# Design review: a minibinder for large ribosomal subunit protein uL13

The target is large ribosomal subunit protein uL13 from Thermoprotei.

Target sequence: MSQADVVIIDATNQILGRMCSKVVNLLKEGKKVYIVNAEKAVISGPKARVVEGYKLLFTVGTLFNPYKQGIRRPRSPINIVKRTIRGMLPKTPKGLRMLKNVKVYIGVPKELEGKQTLRFEDADVKRLKGKYITVEELAKEMGWNAYVKPAK

Starting binder sequence: MSFSELLAYITDPAAMLYFAIEIASERGGSEEELREIRRALEENSDRFSEDELNAMRDRLRELQ

Structure prediction before any mutation:
Amino acid sequence: MSQADVVIIDATNQILGRMCSKVVNLLKEGKKVYIVNAEKAVISGPKARVVEGYKLLFTVGTLFNPYKQGIRRPRSPINIVKRTIRGMLPKTPKGLRMLKNVKVYIGVPKELEGKQTLRFEDADVKRLKGKYITVEELAKEMGWNAYVKPAK
Amino acid sequence: MSFSELLAYITDPAAMLYFAIEIASERGGSEEELREIRRALEENSDRFSEDELNAMRDRLRELQ
Repeated sequence: MSQADVVIIDATNQILGRMCSKVVNLLKEGKKVYIVNAEKAVISGPKARVVEGYKLLFTVGTLFNPYKQGIRRPRSPINIVKRTIRGMLPKTPKGLRMLKNVKVYIGVPKELEGKQTLRFEDADVKRLKGKYITVEELAKEMGWNAYVKPAK
Repeated sequence: MSFSELLAYITDPAAMLYFAIEIASERGGSEEELREIRRALEENSDRFSEDELNAMRDRLRELQ
């Protein structure tokens, strides 16, 4: 678990797309990657536009399958991050094996507490010039928090 | 509002575009869906590095 073949990424204040691209490079090198604090990653853009874009992808859109399979389940921060990574990987057996080498967590699991984490400087939220929201905020807007359903 | 137009409002659209590619991949993207994703990529191409463009183009090509 503590060998150089394992990398633990702290997603806090990491730009989602940039961070996931870096993770994919690590997966291509044969690394196992743990992503902690996934809910604290950020997505650039004004909240309303980001939420509208992701809801279009999950709900009903002229671009995608009219069946609403993915929109009947709340999309957790884990799912959002993992699907972004999956989209960057080829749809081959090799790509699927790489996907199995990434594990995504909300917060920091007990097993990984106290272990050294990495952050990517070129993915830091300080690189953004404008507004952003966290992955957690996005997930909640899409219904992830099943205990509290926001009014329409 | 089209997907391409929504991306224009996003400061860093890479995550959303890769997510769209994944959704299309999971559901078996129609020619129309793939065309719209590709249009969004190309209409916003100045917002991505050459490496990102090529990677996204490769992922889309794999779906056809």

Nothing here has been tested at the bench, so every structure and every effect on binding is a model's prediction.

## Round 1: Ala20Ser, Glu26Asp, Arg27Glu

With Ala20Ser, Glu26Asp and Arg27Glu, all in helix 2, the binder is predicted to bind more weakly than the starting design. Originally, Ala20 rests on target Leu57, Glu26 forms a salt bridge with target Arg83, and Arg27 has no stable partner. The variant cannot be placed reliably. A hydroxyl beside leucine or a shorter reach toward arginine could each be costly.

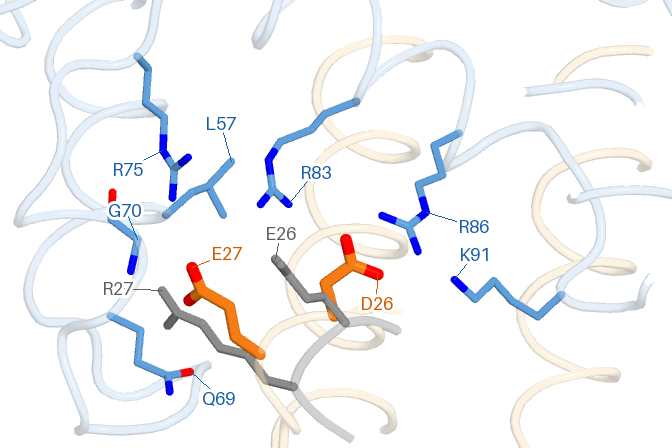
Arg27Glu and Glu26Asp overlaid on the earlier pose near target Arg75, Arg83 and Arg86, with old side chains gray, new ones orange and target residues blue. Each close-up shows one of several predicted models, with close polar atoms joined by dashes; the text follows the consensus of the predictions, so the two can differ.

## Round 2: Thr11Ser, Ile21Val, Ile23Val

The calculation disfavors Thr11Ser, Ile21Val and Ile23Val relative to the starting design. Before the changes, loop residue Thr11 grazes target Ser44 and Gly45, while in helix 2 Ile21 brushes target Gly87 and Ile23 lies against target Phe58. Each change removes one carbon, perhaps loosening the fit, though no dependable pose emerges to show it.

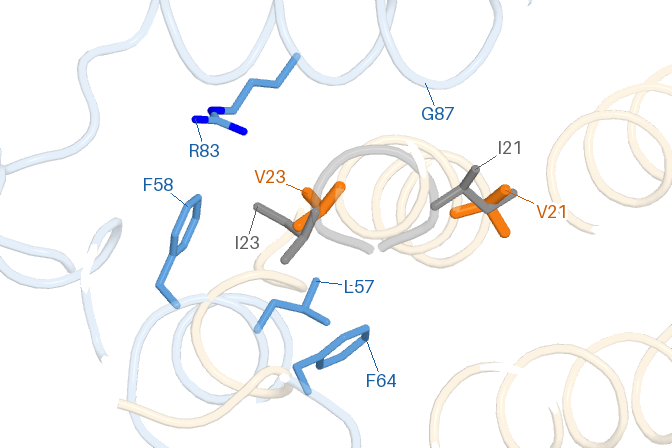
Ile23Val and Ile21Val overlaid on the earlier pose, with target Leu57, Phe58 and Gly87.

## Round 3: Ala15Val, Tyr18His

Ala15Val with Tyr18His weakens predicted binding, so the starting design stays. In its helix 2, Ala15 meets target Leu16 and Tyr18 meets target Met88, both nonpolar partners. The variant's placement is uncertain. Branched valine may crowd a site that fits alanine, and the smaller, more polar histidine may cover methionine less well.

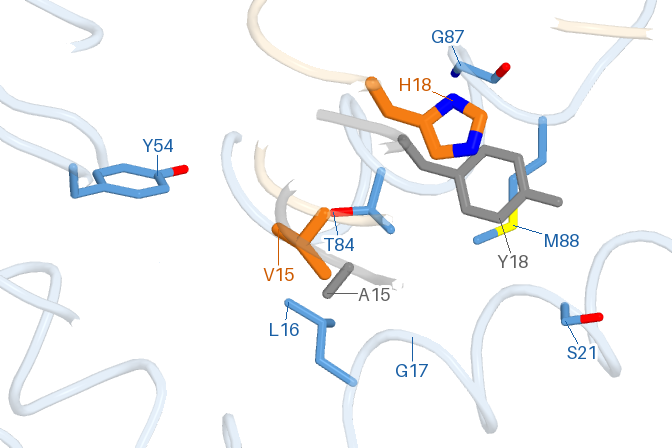
Ala15Val and Tyr18His with target Leu16, Tyr54 and Met88.

## Round 4: Glu22Gln, Ile23Leu, Glu33Ile

Glu22Gln, Ile23Leu and Glu33Ile leave predicted binding about level with the starting design and are not kept. Gln22 still lies against target Arg83 and Arg86 but loses the glutamate's salt bridges to them. Binder position 23 trades target Phe58 for Leu57, and position 33, in helix 3, adds target Val60 to its contact with Phe64. The extra nonpolar contact may offset the lost charge pairing, or neither may matter much.

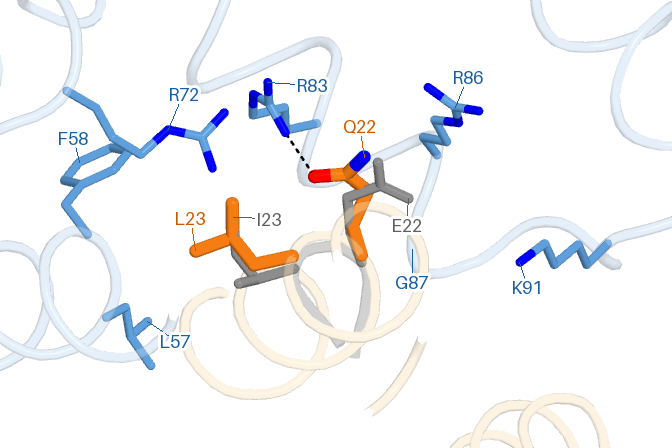
Glu22Gln and Ile23Leu with target Leu57, Phe58, Arg83 and Arg86.

## Round 5: Glu22Leu, Glu62Lys

The pair Glu22Leu and Glu62Lys is disfavored by the calculation against the starting design. Leucine removes the acid that pairs with target Arg83 and Arg86, and lysine reverses the charge of a helix 4 residue touching target Pro90. A more positive binder plausibly suits this basic surface less well, but the model offers no trustworthy arrangement to inspect.

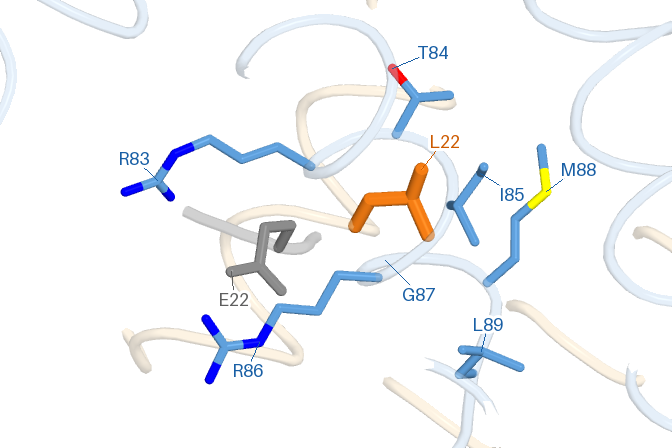
Glu22Leu overlaid on the earlier pose, with target Arg83, Arg86 and Gly87.

## Round 6: Ala15Pro, Glu62Lys

Combining Ala15Pro with Glu62Lys also gives weaker predicted binding than the start. The original residues touch target Leu16 and Pro90, respectively, and the new contacts are unresolved. Proline lacks a backbone amide hydrogen and could distort the early part of helix 2. Since Glu62Lys appears here and in round 5, it could contribute to both losses.

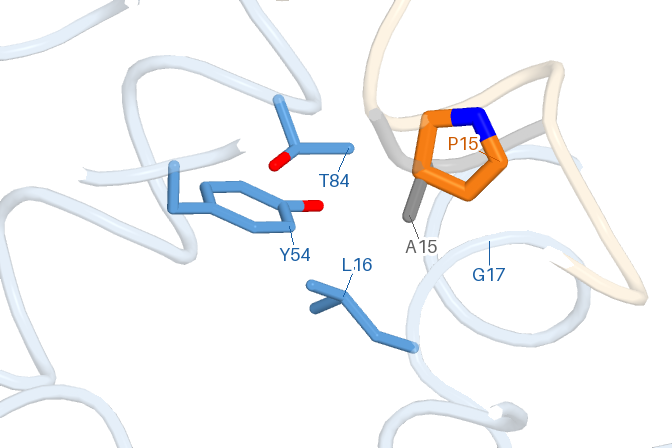
Ala15Pro with target Leu16, Gly17, Tyr54 and Thr84.

## Round 7: Met1Pro, Thr11Glu

With Met1Pro and Thr11Glu, the binder is predicted to bind far more tightly and becomes the best design so far. Where Thr11 only skims target Ser44 and Gly45, Glu11 lies along target Leu128 and Lys129 and hydrogen-bonds to the backbone of Lys129 and Gly130. Its longer side chain ends in a carboxylate, a good acceptor for backbone amides. Pro1 settles against target Glu52, whereas Met1 has no lasting contact.

Elsewhere, binder Phe3 gains target Leu56, Asp12 adds packing against target Arg18, Glu33 moves from target Phe64 to Val60, and Glu62 leaves target Pro90. The new loop anchor is an appealing explanation, although neither change is tested alone.

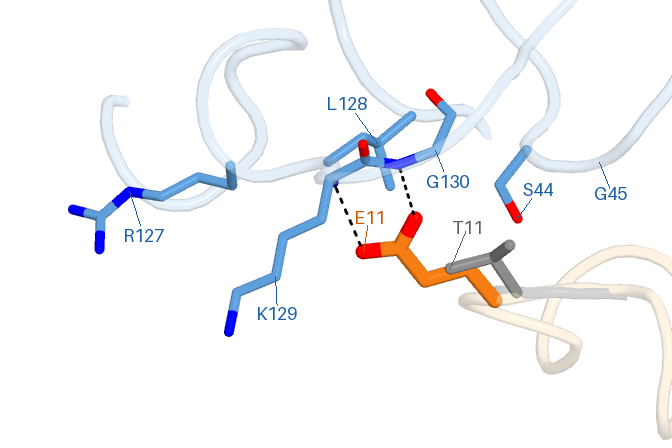
Thr11Glu with target Ser44, Gly45, Leu128, Lys129 and Gly130.

## Round 8: Glu11Thr, Glu22Arg, Glu33Gly

Glu11Thr, Glu22Arg and Glu33Gly are strongly disfavored by the calculation against the round 7 design. They remove the glutamate that bonds to the backbone of target Lys129 and Gly130, put a positive charge where an acid pairs with target Arg83, Arg86 and Lys91, and delete the side chain touching target Val60. Any of these could hurt, and the variant has no well-defined position on the target.

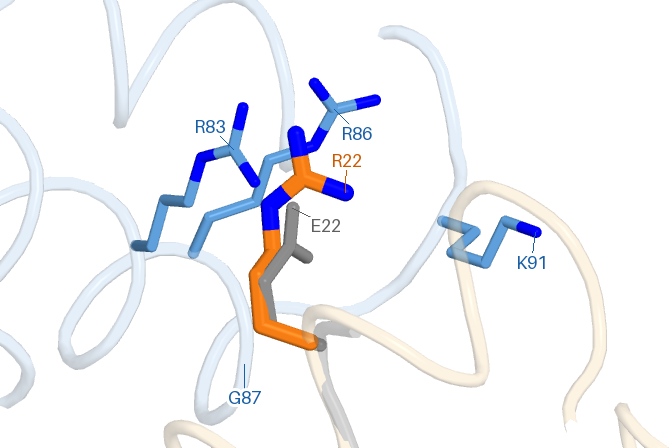
Glu22Arg with target Arg83, Arg86 and Lys91.

## Round 9: Asp12Gly, Met16Ile, Glu33Thr

Predicted binding is much weaker after Asp12Gly, Met16Ile and Glu33Thr. In the best design so far, loop residue Asp12 forms a salt bridge with target Arg18 and a backbone hydrogen bond to target Ser44. Met16, in helix 2, nestles among target Val50, Gly53 and Tyr54, and Glu33 touches target Val60. Glycine cannot make the salt bridge, and branched isoleucine may fit less well than flexible methionine. Without a reliable pose, both explanations remain inferences.

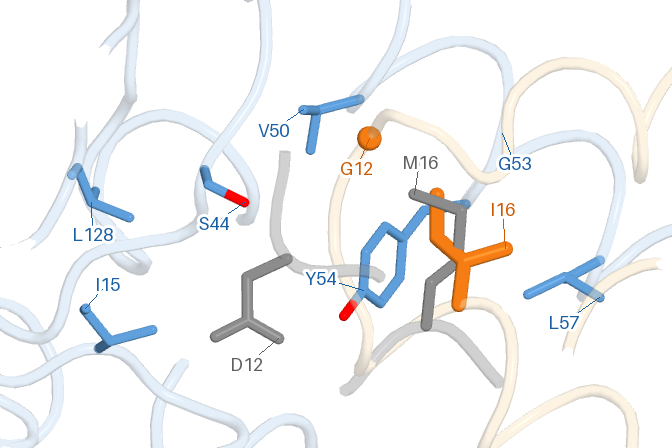
Met16Ile and Asp12Gly with target Ser44, Val50, Gly53 and Tyr54.

## Round 10: Tyr18Trp, Ala20Arg

A binder carrying Tyr18Trp and Ala20Arg is predicted to bind far more weakly than the round 7 design. There, Tyr18 covers target Gly87 and Met88, and Ala20 faces target Leu57. Both replacements are larger, and arginine brings charge to a nonpolar contact. Crowding along helix 2 is plausible, though the model settles on no clear binding mode.

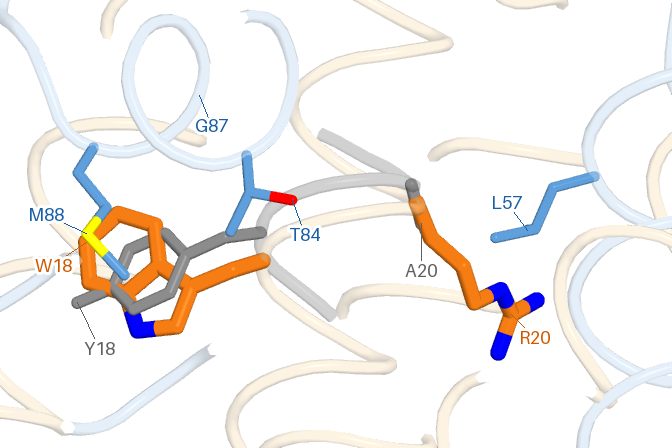
Tyr18Trp and Ala20Arg overlaid on the earlier pose, with target Leu57, Gly87 and Met88.

## Round 11: Met16Ser, Glu22Gln

The calculation heavily disfavors Met16Ser with Glu22Gln, and the round 7 design stands. Serine is probably too short and polar to replace methionine against target Val50, Gly53 and Tyr54, while glutamine gives up the charge that pairs with target Arg83, Arg86 and Lys91. The new contacts cannot be assigned. Because Glu22Gln is tolerated in round 4, suspicion falls on Met16Ser, although the accompanying changes differ.

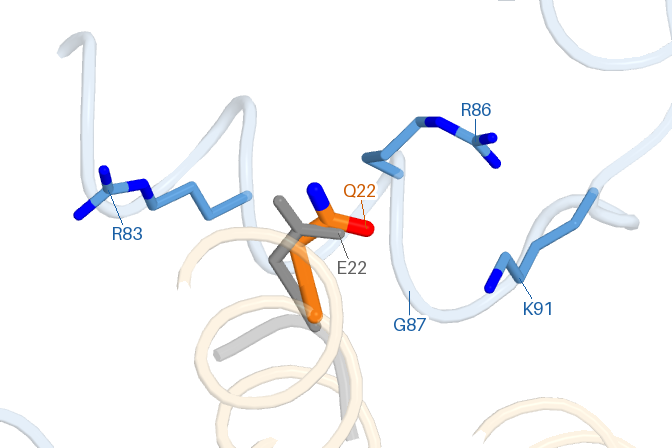
Glu22Gln with target Arg83, Arg86 and Lys91.

## Round 12: Leu6Ile, Glu32Arg

Leu6Ile and Glu32Arg are favored by the calculation, and both are carried forward. In helix 1, Ile6 keeps leucine's contact with target Glu52 and adds Gly53, whose lack of a side chain allows a close approach. In helix 3, Glu32 only brushes target Leu63, and Arg32 finds no consistent partner. Binder Glu22 also loses its salt bridge to target Arg86. A closer fit of helix 1 may help, but the contacts do not fully explain the gain.

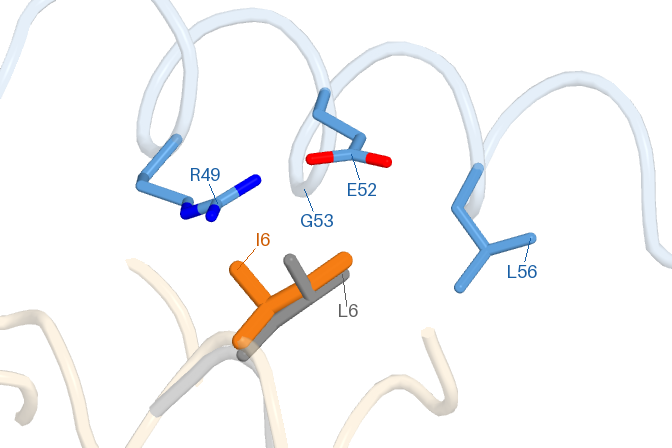
Leu6Ile with target Arg49, Glu52, Gly53 and Leu56.

## Round 13: Glu22Arg, Arg59Leu

Glu22Arg plus Arg59Leu sharply weakens predicted binding relative to the round 12 design. In that design, Glu22 lies against target Arg83 and Arg86, with a salt bridge to the former, and Arg59 in helix 4 rests on target Met88 and Pro90. The variant has no credible pose. As in round 8, repulsion between arginines is a likely cost, and the shorter Leu59 may add to it.

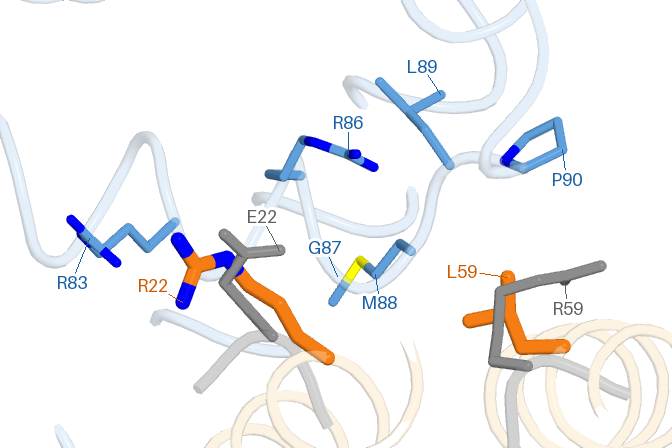
Glu22Arg and Arg59Leu with target Arg83, Arg86, Met88 and Pro90.

## Round 14: Phe19Leu, Glu22Tyr

With Phe19Leu and Glu22Tyr, binding is predicted to be weaker than for the best design so far. In helix 2, Leu19 retains phenylalanine's contacts with target Tyr54, Leu57 and Arg83, but exchanges Ile80 for Phe58. Tyr22 lies against target Arg83 and Arg86 without a salt bridge. Binder Asp12 gains target Ile15, and Ile23 gains target Leu57 and Phe58. These additions apparently do not make up for the lost phenyl ring, the lost charge, or both.

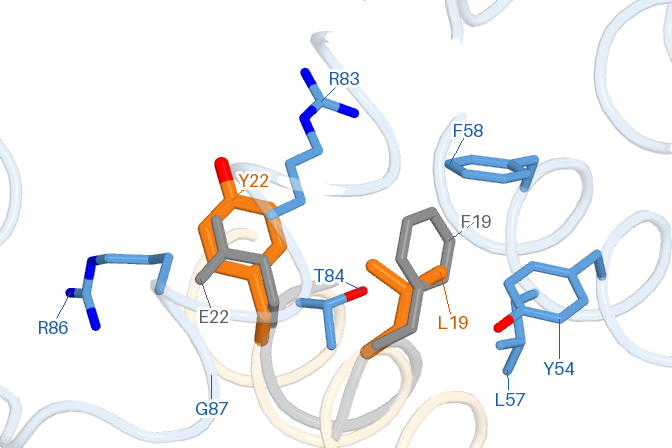
Phe19Leu and Glu22Tyr with target Tyr54, Leu57, Phe58, Arg83 and Arg86.

## Round 15: Glu22Asp, Glu36Met

Glu22Asp and Glu36Met yield tighter predicted binding and join the best design so far. Asp22 forms salt bridges with both target Arg83 and Arg86, where the preceding glutamate bridges only to Arg83. In helix 3, Met36 replaces an unengaged acid and reaches target Leu56 and Val60, a nonpolar patch suited to its flexible side chain. Binder Ile23 also regains target Phe58. Charge pairing, hydrophobic burial or both could underlie the gain.

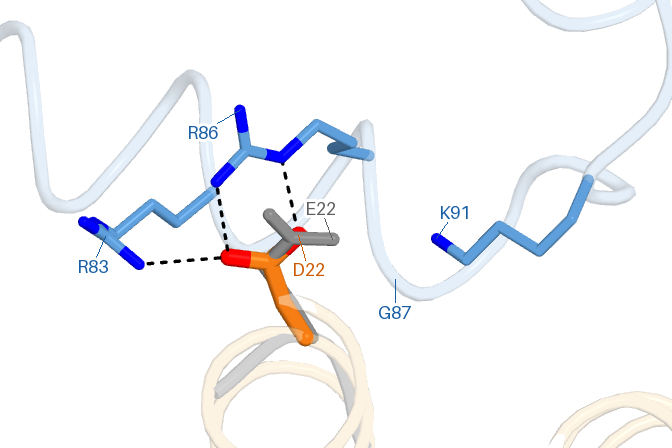
Glu22Asp with target Arg83, Arg86 and Lys91.

## Round 16: Phe3Tyr, Met16Gly

Against the round 15 design, the calculation strongly disfavors Phe3Tyr with Met16Gly. In helix 1, Tyr3 keeps target Leu57 and adds Val60. Gly16, however, only grazes target Tyr54 and Leu57, vacating methionine's place among Val50, Gly53 and Tyr54.

The binder shifts: Pro1 and Ile6 leave target Glu52, Ile10 leaves target Arg49, Ile6 picks up target Leu56 and Leu57, and Tyr9 meets target Glu52. Together with rounds 9 and 11, this suggests that Met16 helps seat the binder.

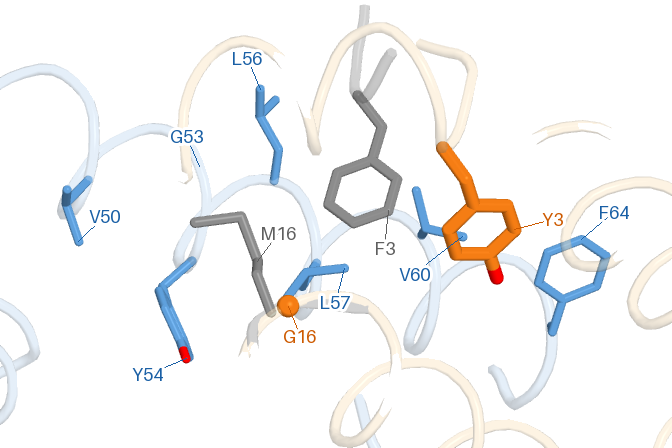
Met16Gly and Phe3Tyr with target Val50, Gly53, Tyr54, Leu57 and Val60.

## Round 17: Ser30Glu, Glu33Leu, Ala55Thr

The variant with Ser30Glu, Glu33Leu and Ala55Thr is predicted to bind more tightly and replaces the round 15 design. Leu33 keeps the contact with target Val60 and is a better chemical match for it than glutamate. Binder loop position 30 shifts a glancing contact from target Phe64 to Val60, and Thr55 in helix 4 just reaches target Met88, where alanine has no regular partner.

The benefit may be partly indirect. Binder Phe3 gains target Gly53 and Leu56, and Arg59 hydrogen-bonds to the backbone of target Met88. Meanwhile, binder Arg27 leaves target Gly61, and Glu62 loses its hydrogen bond to the backbone of target Lys91.

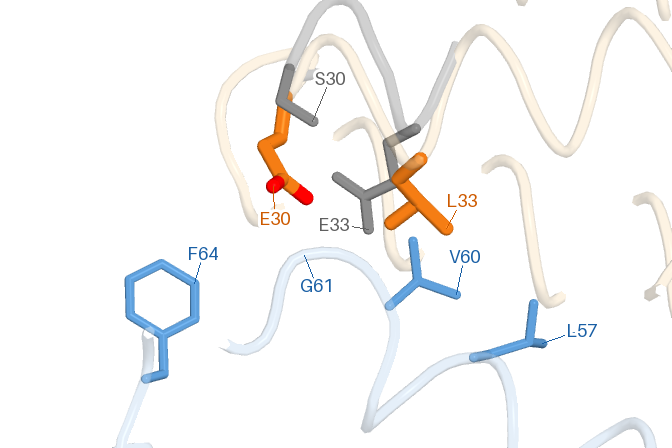
Glu33Leu and Ser30Glu with target Val60, Gly61 and Phe64.

## Round 18: Phe19Tyr, Asp22Ser, Arg59Phe

The calculation is roughly indifferent to Phe19Tyr, Asp22Ser and Arg59Phe, which are not adopted. Tyr19 keeps target Tyr54, Leu57, Phe58 and Arg83 but loses Ile80. Ser22 gives up the salt bridges and hydrogen-bonds to the backbone of target Arg83. Phe59 still covers target Met88, Leu89 and Pro90, without arginine's hydrogen bond. Binder Ile6 gains target Arg49, while Ser25 loses a hydrogen bond to target Lys91. Retained packing and the new contacts may balance the losses.

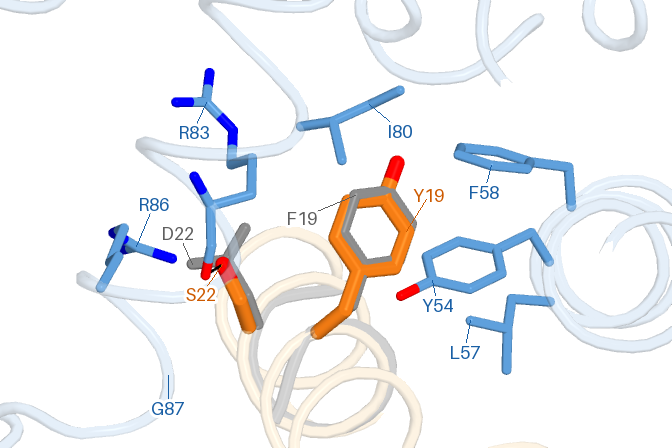
Phe19Tyr and Asp22Ser with target Tyr54, Phe58, Ile80, Arg83 and Arg86.

## The resulting design

The best design overall comes from round 17 and is predicted to bind far more tightly than the start, with a confidently modelled interface. It carries Met1Pro, Leu6Ile, Thr11Glu, Glu22Asp, Ser30Glu, Glu32Arg, Glu33Leu, Glu36Met and Ala55Thr.

Final binder sequence: PSFSEILAYIEDPAAMLYFAIDIASERGGEERLLRMIRRALEENSDRFSEDELNTMRDRLRELQ

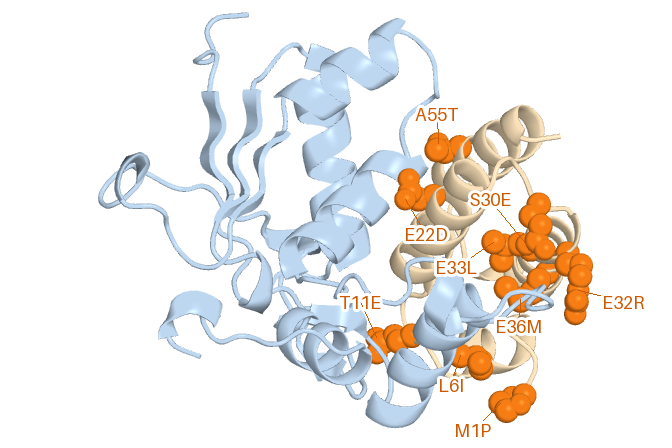
The final complex, with the target pale blue, the binder pale orange and side chains that differ from the start as orange spheres.

## What this target wants from a binder

Every round combines changes, so preferences at single positions are inferred. The predictions favor a nonpolar core on binder helix 2: Met16 against target Val50, Gly53 and Tyr54, and an aromatic ring at position 19 against target Tyr54, Leu57 and Phe58. Around it, the favored designs keep small residues at 15 and 20, Ile23 near target Phe58, and Tyr18 on target Met88.

The predictions also favor binder acids toward the target's basic regions: Glu11 at the backbone of Lys129 and Gly130, Asp12 at Arg18, Asp22 at Arg83 and Arg86, and Glu26 at Arg83. Position 22 appears to tolerate glutamine or serine in some combinations.

At the edges, they favor nonpolar side chains at binder positions 33 and 36 over the target's Leu56 and Val60 patch, Phe3 and Ile6 around target Gly53, and a large residue at 59, arginine or possibly phenylalanine, across target Met88 to Pro90.

The changes to avoid, judging by the disfavored combinations, are replacing Met16 with a small or branched residue, enlarging positions 15, 18 or 20, and placing leucine, tyrosine or especially arginine at position 22.